User: The target is acyl carrier protein from Brevibacillus: MLMMENREGIKQSLLELIGDLIEQPLGEEAVDEPFAALGVDSLMSLQVAVHLEREFGVHFSEEEIAAVSKLSDLLALIDAKNE

The starting minibinder is: MSAERLREYYFILLRRRDKIKEEWDRAVNSGDEDNEEEIRRLKKKYDRINRYLEEIFDEIEELQ

In silico complex, binder last:
Amino acid sequence: MLMMENREGIKQSLLELIGDLIEQPLGEEAVDEPFAALGVDSLMSLQVAVHLEREFGVHFSEEEIAAVSKLSDLLALIDAKNE
Amino acid sequence: MSAERLREYYFILLRRRDKIKEEWDRAVNSGDEDNEEEIRRLKKKYDRINRYLEEIFDEIEELQ
């Protein structure tokens, strides 16, 4: 869906995407879990960045991607880019 | 998304694949028989990144 304008919708899209990548459904509790604890590796992080740029037009640098260690970090980064 | 941005991601992924291959080669060449699990893990990562590179490449071609 192309009309992901609110934070809740973006969060749910990311939980679904990451869950698919690790092959394990994620709920709200995963938002503050470290990516390492969830099994999200650097390849998956790049896949998420590509998805976000494709869906929402948000540009991420390689350095920014490397600095994200949990979903809440990513949501905060997206918020900062939309300001 | 533009083909140019996808190409930038493609080159990042290529560098990551090269690093995985280097780790894999080192694990194979170490001679440590306990490396089997590590080698299997690295091969899996290598195969995953190759599949994703293929998807990105196909998308670039569709945009051009």

All structures and binding outcomes here are computed, not measured.

Binder Tyr9 touches target Ala49 and Val50 and hydrogen-bonds to Glu53, while binder Tyr52 touches target Gln47. Would mutating Tyr9 to Arg and Tyr52 to Leu likely compromise the binder's hold?

Advisor: Yes, severely, according to the prediction. No reliable bound arrangement emerges, so the starting design remains the template. Either aromatic ring may be needed to cover this target helix.

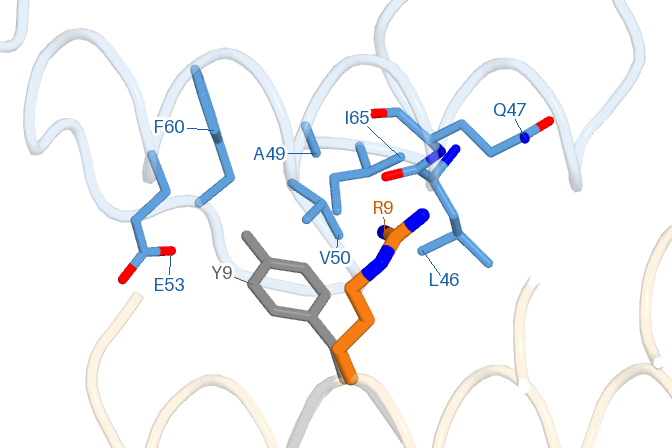
Tyr9 to Arg, overlaid on the template's pose, with the old side chain gray, the new one orange, and target residues including Val50 and Glu53 blue. These views use one predicted model apiece and draw its polar contacts as dashes; the text follows the consensus of the predictions, so the two can differ.

User: Binder Arg15 forms a salt bridge with target Glu62, and binder Arg48 pairs with target Asp41 and touches Leu43. Say whether Arg15 to Tyr with Arg48 to Asn hurts or helps binding.

Advisor: It hurts predicted binding badly, and the binder's placement becomes uncertain. Neither neutral replacement can form a salt bridge, a plausible cost against these acidic residues.

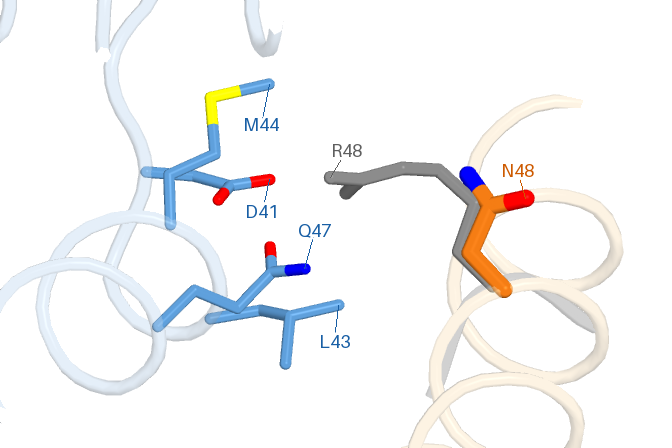
Arg48 to Asn, overlaid on the template's pose, near target Asp41 and Leu43.

User: Binder Leu6 grazes target Val50. Binder Arg16 hydrogen-bonds to target Ser42, touches Leu46 and pairs with Glu62. How do Leu6 to Lys and Arg16 to Tyr affect the thermodynamic favourability of binding?

Advisor: It is predicted to drop sharply. Binder Lys6 finds no lasting partner, and Tyr16 rests on target Ser42 and Leu43. Losing arginine's polar contacts may be responsible, as may putting a charge near target Val50.

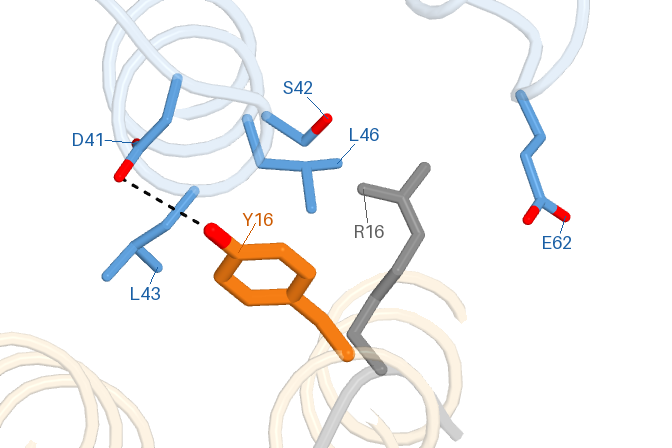
Arg16 to Tyr, with target Ser42, Leu43, Leu46 and Glu62.

User: Binder Arg5 forms a salt bridge with target Glu53 and hydrogen-bonds to His59, while binder Leu13 brushes target Leu43 and Leu46. How would you characterise the impact of Arg5 to Tyr and Leu13 to Trp on the bound state?

Advisor: The modelled bound state is greatly destabilised, with no dependable structure to inspect. Tyrosine cannot replace the charge pair, and tryptophan may be too bulky.

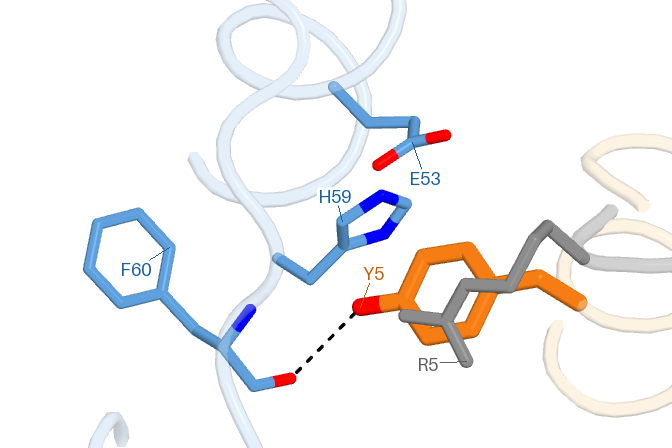
Arg5 to Tyr, with target Glu53, His59 and Phe60.

User: At those same positions, how should a design with Arg5 to Asn and Leu13 to Pro rank against the template?

Advisor: Far below it in predicted binding, again without a trustworthy placement. Asparagine is short and uncharged, and proline probably disrupts the binder's first helix. Either could suffice.

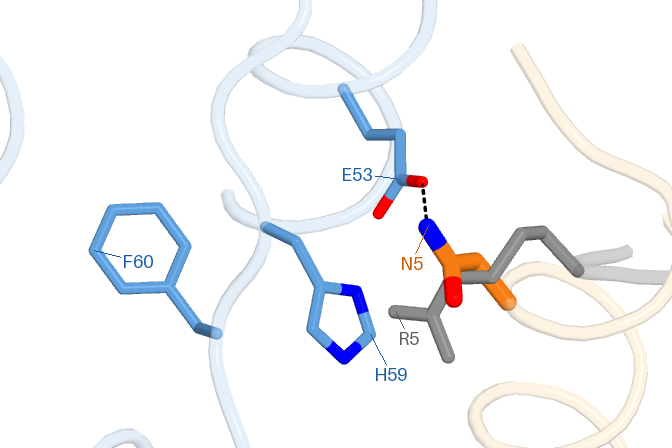
Arg5 to Asn, with target Glu53, His59 and Phe60.

User: Tell me whether the binder gains or loses affinity with Arg5 to Met, at the contact with target Glu53 and His59, and Leu6 to Phe, beside target Val50.

Advisor: It loses much of its predicted affinity, and no convincing complex forms. Methionine offers length without charge. Every Arg5 replacement so far removes the salt bridge, suggesting it matters, though each comes with a second mutation.

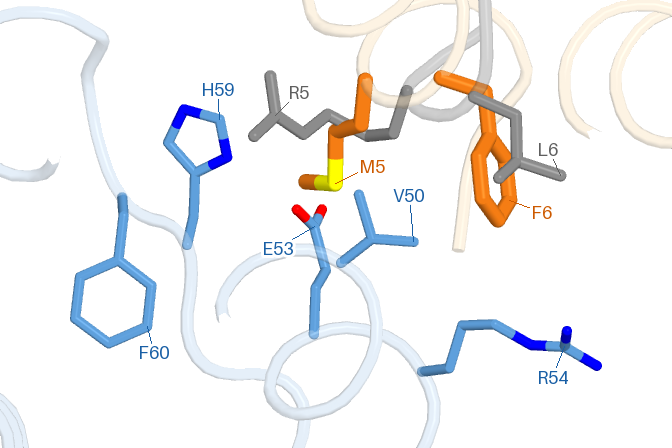
Arg5 to Met and Leu6 to Phe, with target Val50, Glu53 and His59.

User: Binder Lys45 and Asp58 make no consistent target contact. Would Lys45 to Leu and Asp58 to Arg likely compromise the hold?

Advisor: Unlikely; the hold is predicted to tighten, and this design becomes the template. Binder Leu45 brushes target Asp41, Ser42 and Leu43, while binder Arg58 has no regular partner. Binder Arg5 gains a hydrogen bond to the backbone of target Phe60. Leucine may suit the nonpolar surface of target Leu43, and removing an acid may suit this acidic protein, but the effects cannot be separated.

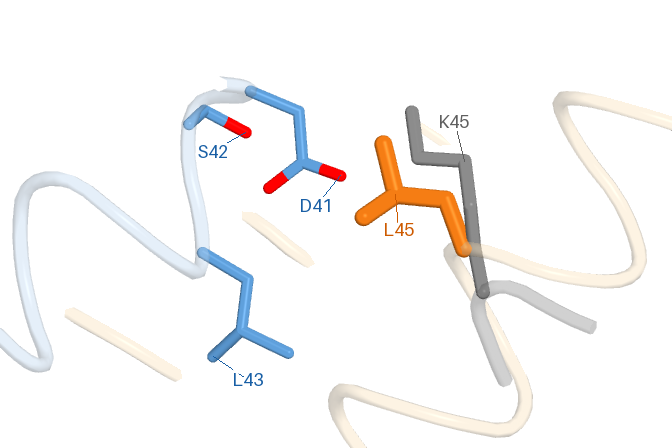
Lys45 to Leu, with target Asp41, Ser42 and Leu43.

User: Binder Tyr9 contacts target Ala49, Val50 and Glu53, and the new Leu45 skims target Asp41 through Leu43. Does Tyr9 to Met with Leu45 to Met hurt or help?

Advisor: It hurts computed binding greatly. Binder Met9 touches target Val50 and Glu53 without tyrosine's hydrogen bond, and binder Met45 lies against target Asp41 and Leu43. Binder Arg5 loses its new backbone bond, and Tyr52 moves from target Leu43 to Val50, suggesting an unfavourable shift of the interface.

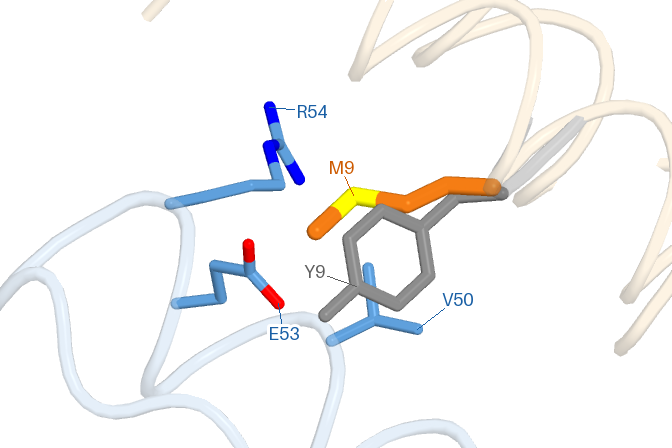
Tyr9 to Met, with the template overlaid on the new pose, near target Val50, Glu53 and Arg54.

User: Binder Arg16 now touches target Leu46 and hydrogen-bonds to the Ser42 backbone. How is the favourability of binding affected by the same Tyr9 to Met, paired with Arg16 to Met?

Advisor: It is essentially unaffected in the prediction, so the template stays. Binder Met9 touches target Val50, and binder Met16 covers target Ser42, Leu43 and Leu46. Added nonpolar contact may offset the lost hydrogen bonds. Methionine is thus tolerable at position 9 in at least one setting.

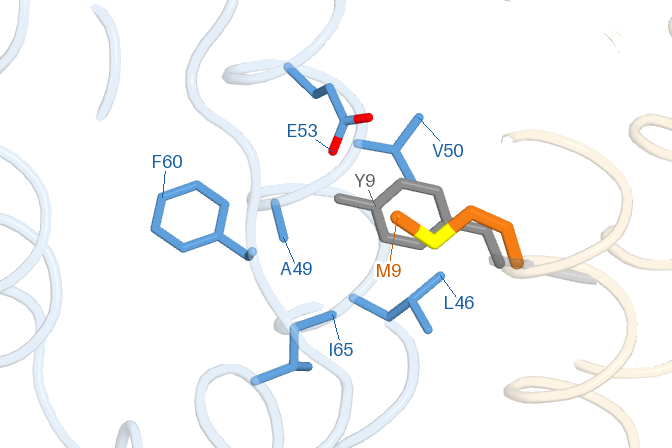
Tyr9 to Met, with target Ala49, Val50 and Glu53.

User: Binder Ile12 rests against target Leu46 and Glu62, and binder Ile49 against target Leu43. What is the impact of Ile12 to Met and Ile49 to Thr on the bound state?

Advisor: It is predicted to be stabilised, and both mutations join the template. The new residues keep the same partners, while binder Leu45 settles against target Asp41. Flexible methionine may fit better than branched isoleucine, but the contacts do not clearly explain the gain or assign it to either mutation.

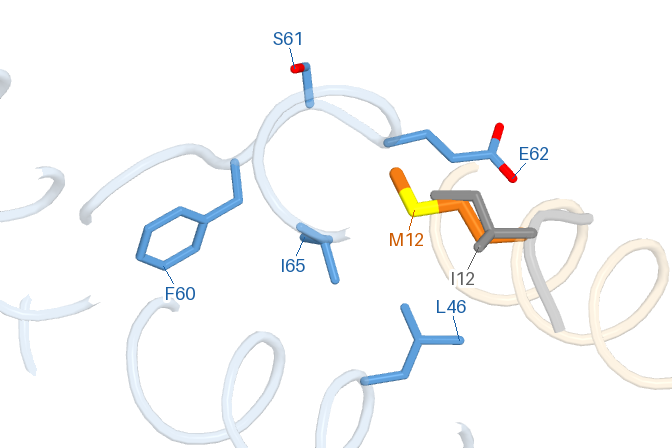
Ile12 to Met, with target Leu46, Glu62 and Ile65.

User: Binder Met1 touches target Glu53 and Arg54, and binder Tyr52 touches target Leu43 and Gln47. Where should Met1 to Lys with Tyr52 to Met rank?

Advisor: Far below the template in predicted binding. Binder Lys1 only grazes target Glu53, and binder Met52 meets target Gln47 and Val50. Binder Arg5 and Tyr9 lose their existing hydrogen bonds, and new ones from binder Glu8 and Tyr9 to target His59 apparently cannot compensate.

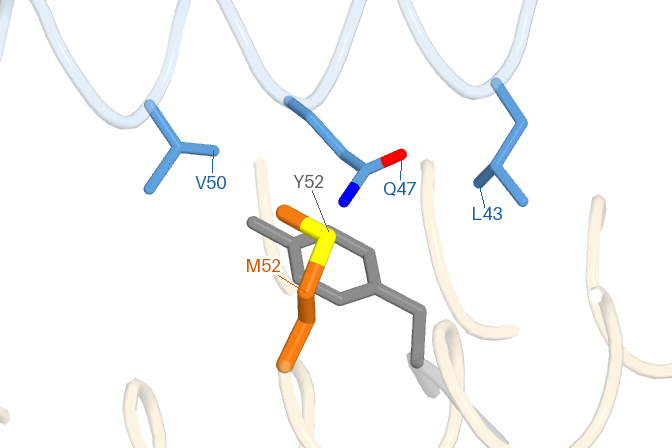
Tyr52 to Met, with target Leu43, Gln47 and Val50.

User: Does the binder gain or lose affinity with Arg15 to Tyr, at the salt bridge to target Glu62, and Tyr52 to Thr, at the contact with target Leu43 and Gln47?

Advisor: It loses predicted affinity heavily. Binder Thr52 hydrogen-bonds to target Gln47, but binder Tyr15 has no stable contact. Target Asp41 also switches its salt bridge from binder Arg48 to Arg41. The lost charge and smaller side chain at position 52 may both contribute.

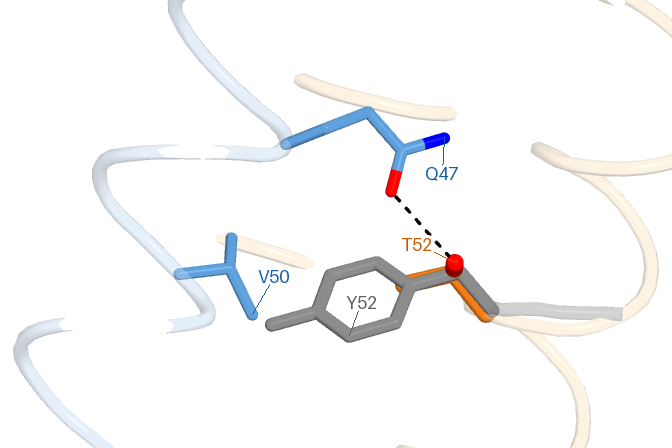
Tyr52 to Thr, with the template overlaid on the new pose, near target Gln47 and Val50.

User: Binder Tyr9 contacts target Ala49, Val50 and Glu53, and binder Met12 contacts target Leu46 and Glu62. Would Tyr9 to Arg and Met12 to Phe likely compromise the hold?

Advisor: Yes, a much weaker hold is expected, with no reliable docking. Both designs containing Arg9 behave this way, hinting that charge suits this partly nonpolar patch poorly. Rigid phenylalanine may also crowd the interface.

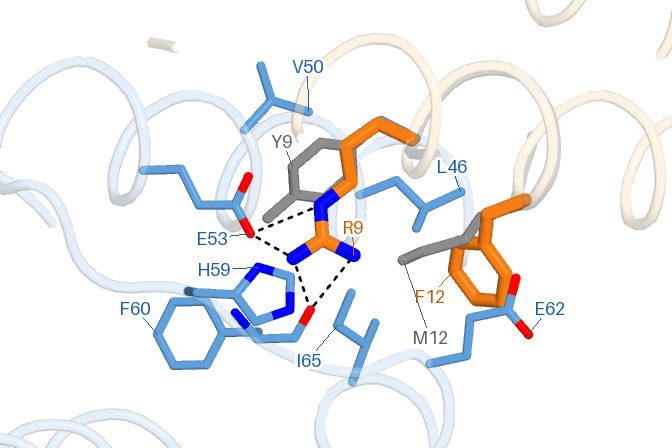
Tyr9 to Arg and Met12 to Phe, with target Leu46, Val50, Glu53 and Glu62.

User: Return to binder Arg15, paired with target Glu62, and binder Tyr52, on target Leu43 and Gln47. Say whether Arg15 to Val with Tyr52 to Phe hurts or helps.

Advisor: It hurts modelled binding severely. Binder Phe52 keeps tyrosine's partners and adds target Val50, whereas binder Val15 makes no lasting contact. The missing salt bridge is the likelier cause, although tyrosine's hydroxyl could matter too.

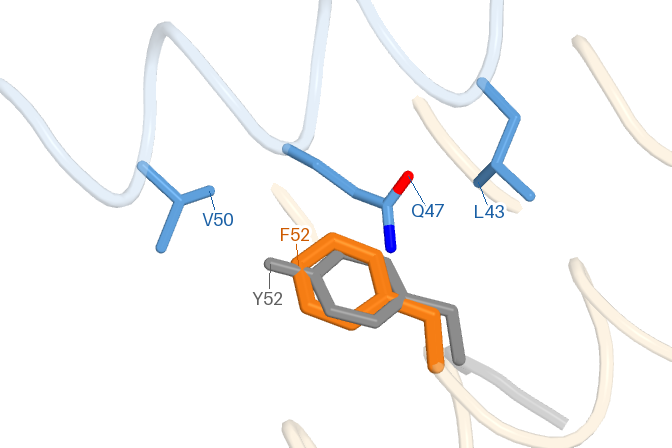
Tyr52 to Phe, with target Leu43, Gln47 and Val50.

User: Binder Met1 touches target Glu53 and Arg54, and binder Glu59 forms a salt bridge with that arginine. How do Met1 to Val and Glu59 to Gln affect the favourability of binding?

Advisor: It goes down in the prediction. Binder Val1 keeps both partners, while Gln59 hydrogen-bonds to target Arg54. Trading a charge pair for a neutral interaction plausibly costs something, as might valine's shorter reach.

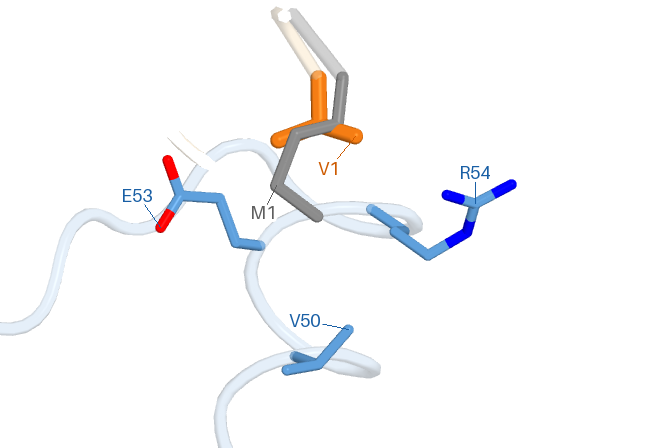
Met1 to Val, with target Val50, Glu53 and Arg54.

User: Binder Ile20 just reaches target Ser42, and binder Ile56 grazes target Arg54. How would you characterise the bound state after Ile20 to Phe and Ile56 to Val?

Advisor: It is predicted to be about as stable, and the template is kept. Binder Phe20 brushes target Ser42 and Leu43, while binder Val56 has no persistent contact. Both positions seem peripheral.

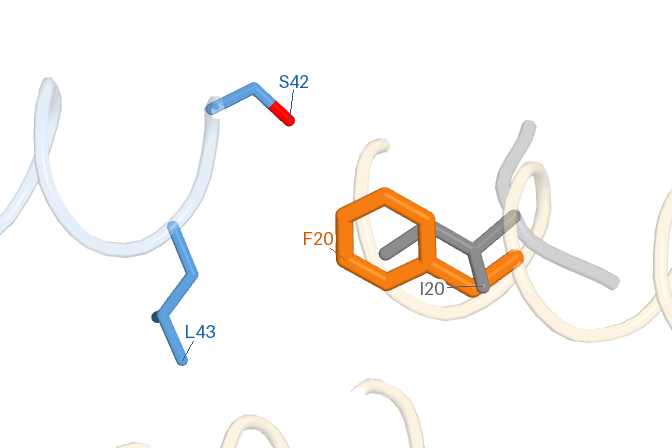
Ile20 to Phe, with target Ser42 and Leu43.

User: Binder Tyr9 hydrogen-bonds to target Glu53, and binder Leu13 now rests on target Leu46. How should Tyr9 to Phe with Leu13 to Phe rank?

Advisor: Far below the template in computed binding. Binder Phe9 still touches target Ala49, Val50 and Glu53, and binder Phe13 spreads across target Leu43, Leu46, Gln47 and Val50. The lost hydrogen bond may matter, but an earlier Met9 design holds level without it, so crowding by Phe13 is also plausible. More contact need not mean a better fit.

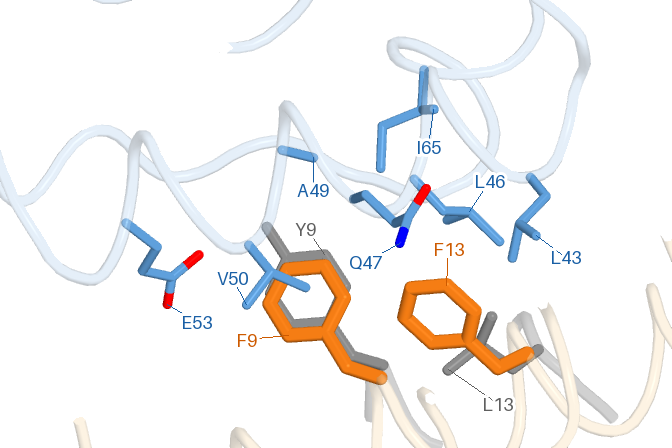
Tyr9 to Phe and Leu13 to Phe, with target Leu46, Val50 and Glu53.

User: Binder Leu6 now grazes target Arg54, and binder Arg15 pairs with target Glu62. Tell me whether Leu6 to Trp with Arg15 to Tyr gains or loses affinity.

Advisor: It loses predicted affinity. Binder Trp6 lies against target Val50 and Arg54, but binder Tyr15 again lacks a partner. The decline is milder than in other designs replacing Arg15, so tryptophan may partly offset the lost salt bridge.

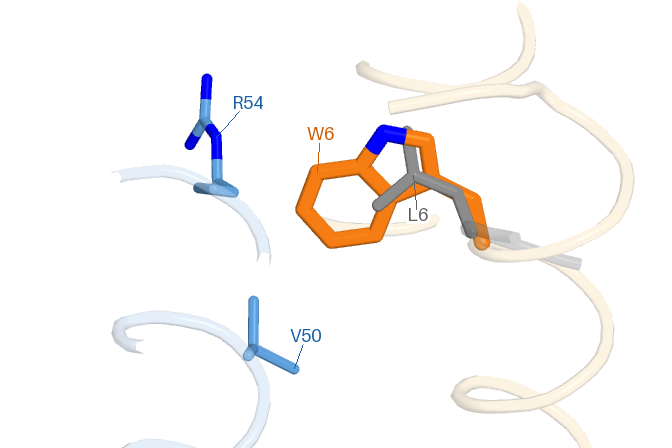
Leu6 to Trp, with target Val50 and Arg54.

User: Binder Arg16 hydrogen-bonds to target Ser42 and Ser45 and touches Leu46, while binder Tyr52 contacts target Leu43 and Gln47. Would Arg16 to Glu and Tyr52 to Gln likely compromise the hold?

Advisor: Yes, drastically in the prediction, which yields no credible complex. Glutamate may be repelled by nearby target Glu62, and glutamine gives up the aromatic surface.

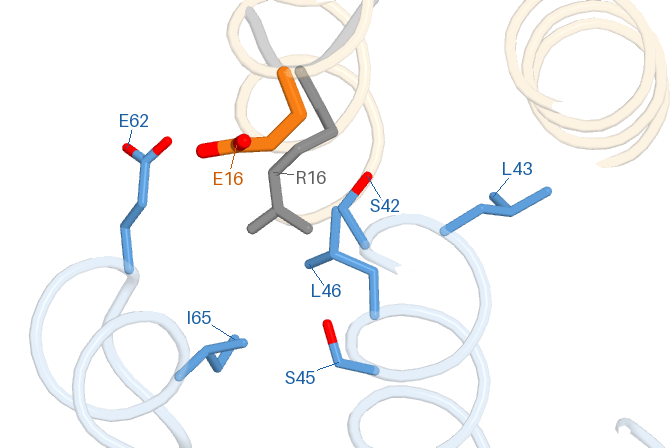
Arg16 to Glu, overlaid on the template's pose, near target Ser42, Ser45, Leu46 and Glu62.

User: Which design is best overall, and what does this target want?

Advisor: The best carries Ile12 to Met, Lys45 to Leu, Ile49 to Thr and Asp58 to Arg, and is predicted to bind far better than the start: MSAERLREYYFMLLRRRDKIKEEWDRAVNSGDEDNEEEIRRLKKLYDRTNRYLEEIFREIEELQ

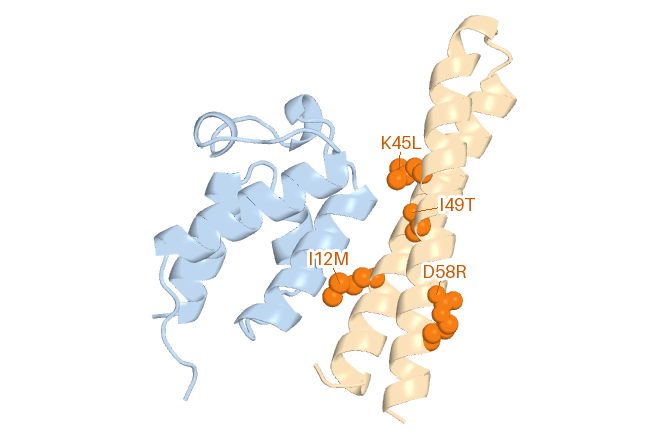
The final complex, with the target pale blue, the binder pale orange and the mutated side chains as orange spheres.

The predictions favour a largely nonpolar centre bordered by complementary charges, though paired mutations leave individual roles inferred. Binder Tyr9, Met12, Leu13, Thr49 and Tyr52 cover the target's Leu43, Leu46 and Val50 surface. The preferred combination has tyrosines at 9 and 52, methionine at 12, leucines at 13 and 45, and a small residue at 49.

Around this centre, they favour binder Arg5, Arg15 and Arg48 facing target Glu53, Glu62 and Asp41 respectively, with binder Met1 and Glu59 beside target Arg54. Binder position 16 suits a long side chain, arginine or possibly methionine, while 20 and 56 appear tolerant.

They disfavour designs that remove those salt bridges, replace binder Tyr52, or put arginine at 9, glutamate or tyrosine at 16, or proline or a bulky ring at 13.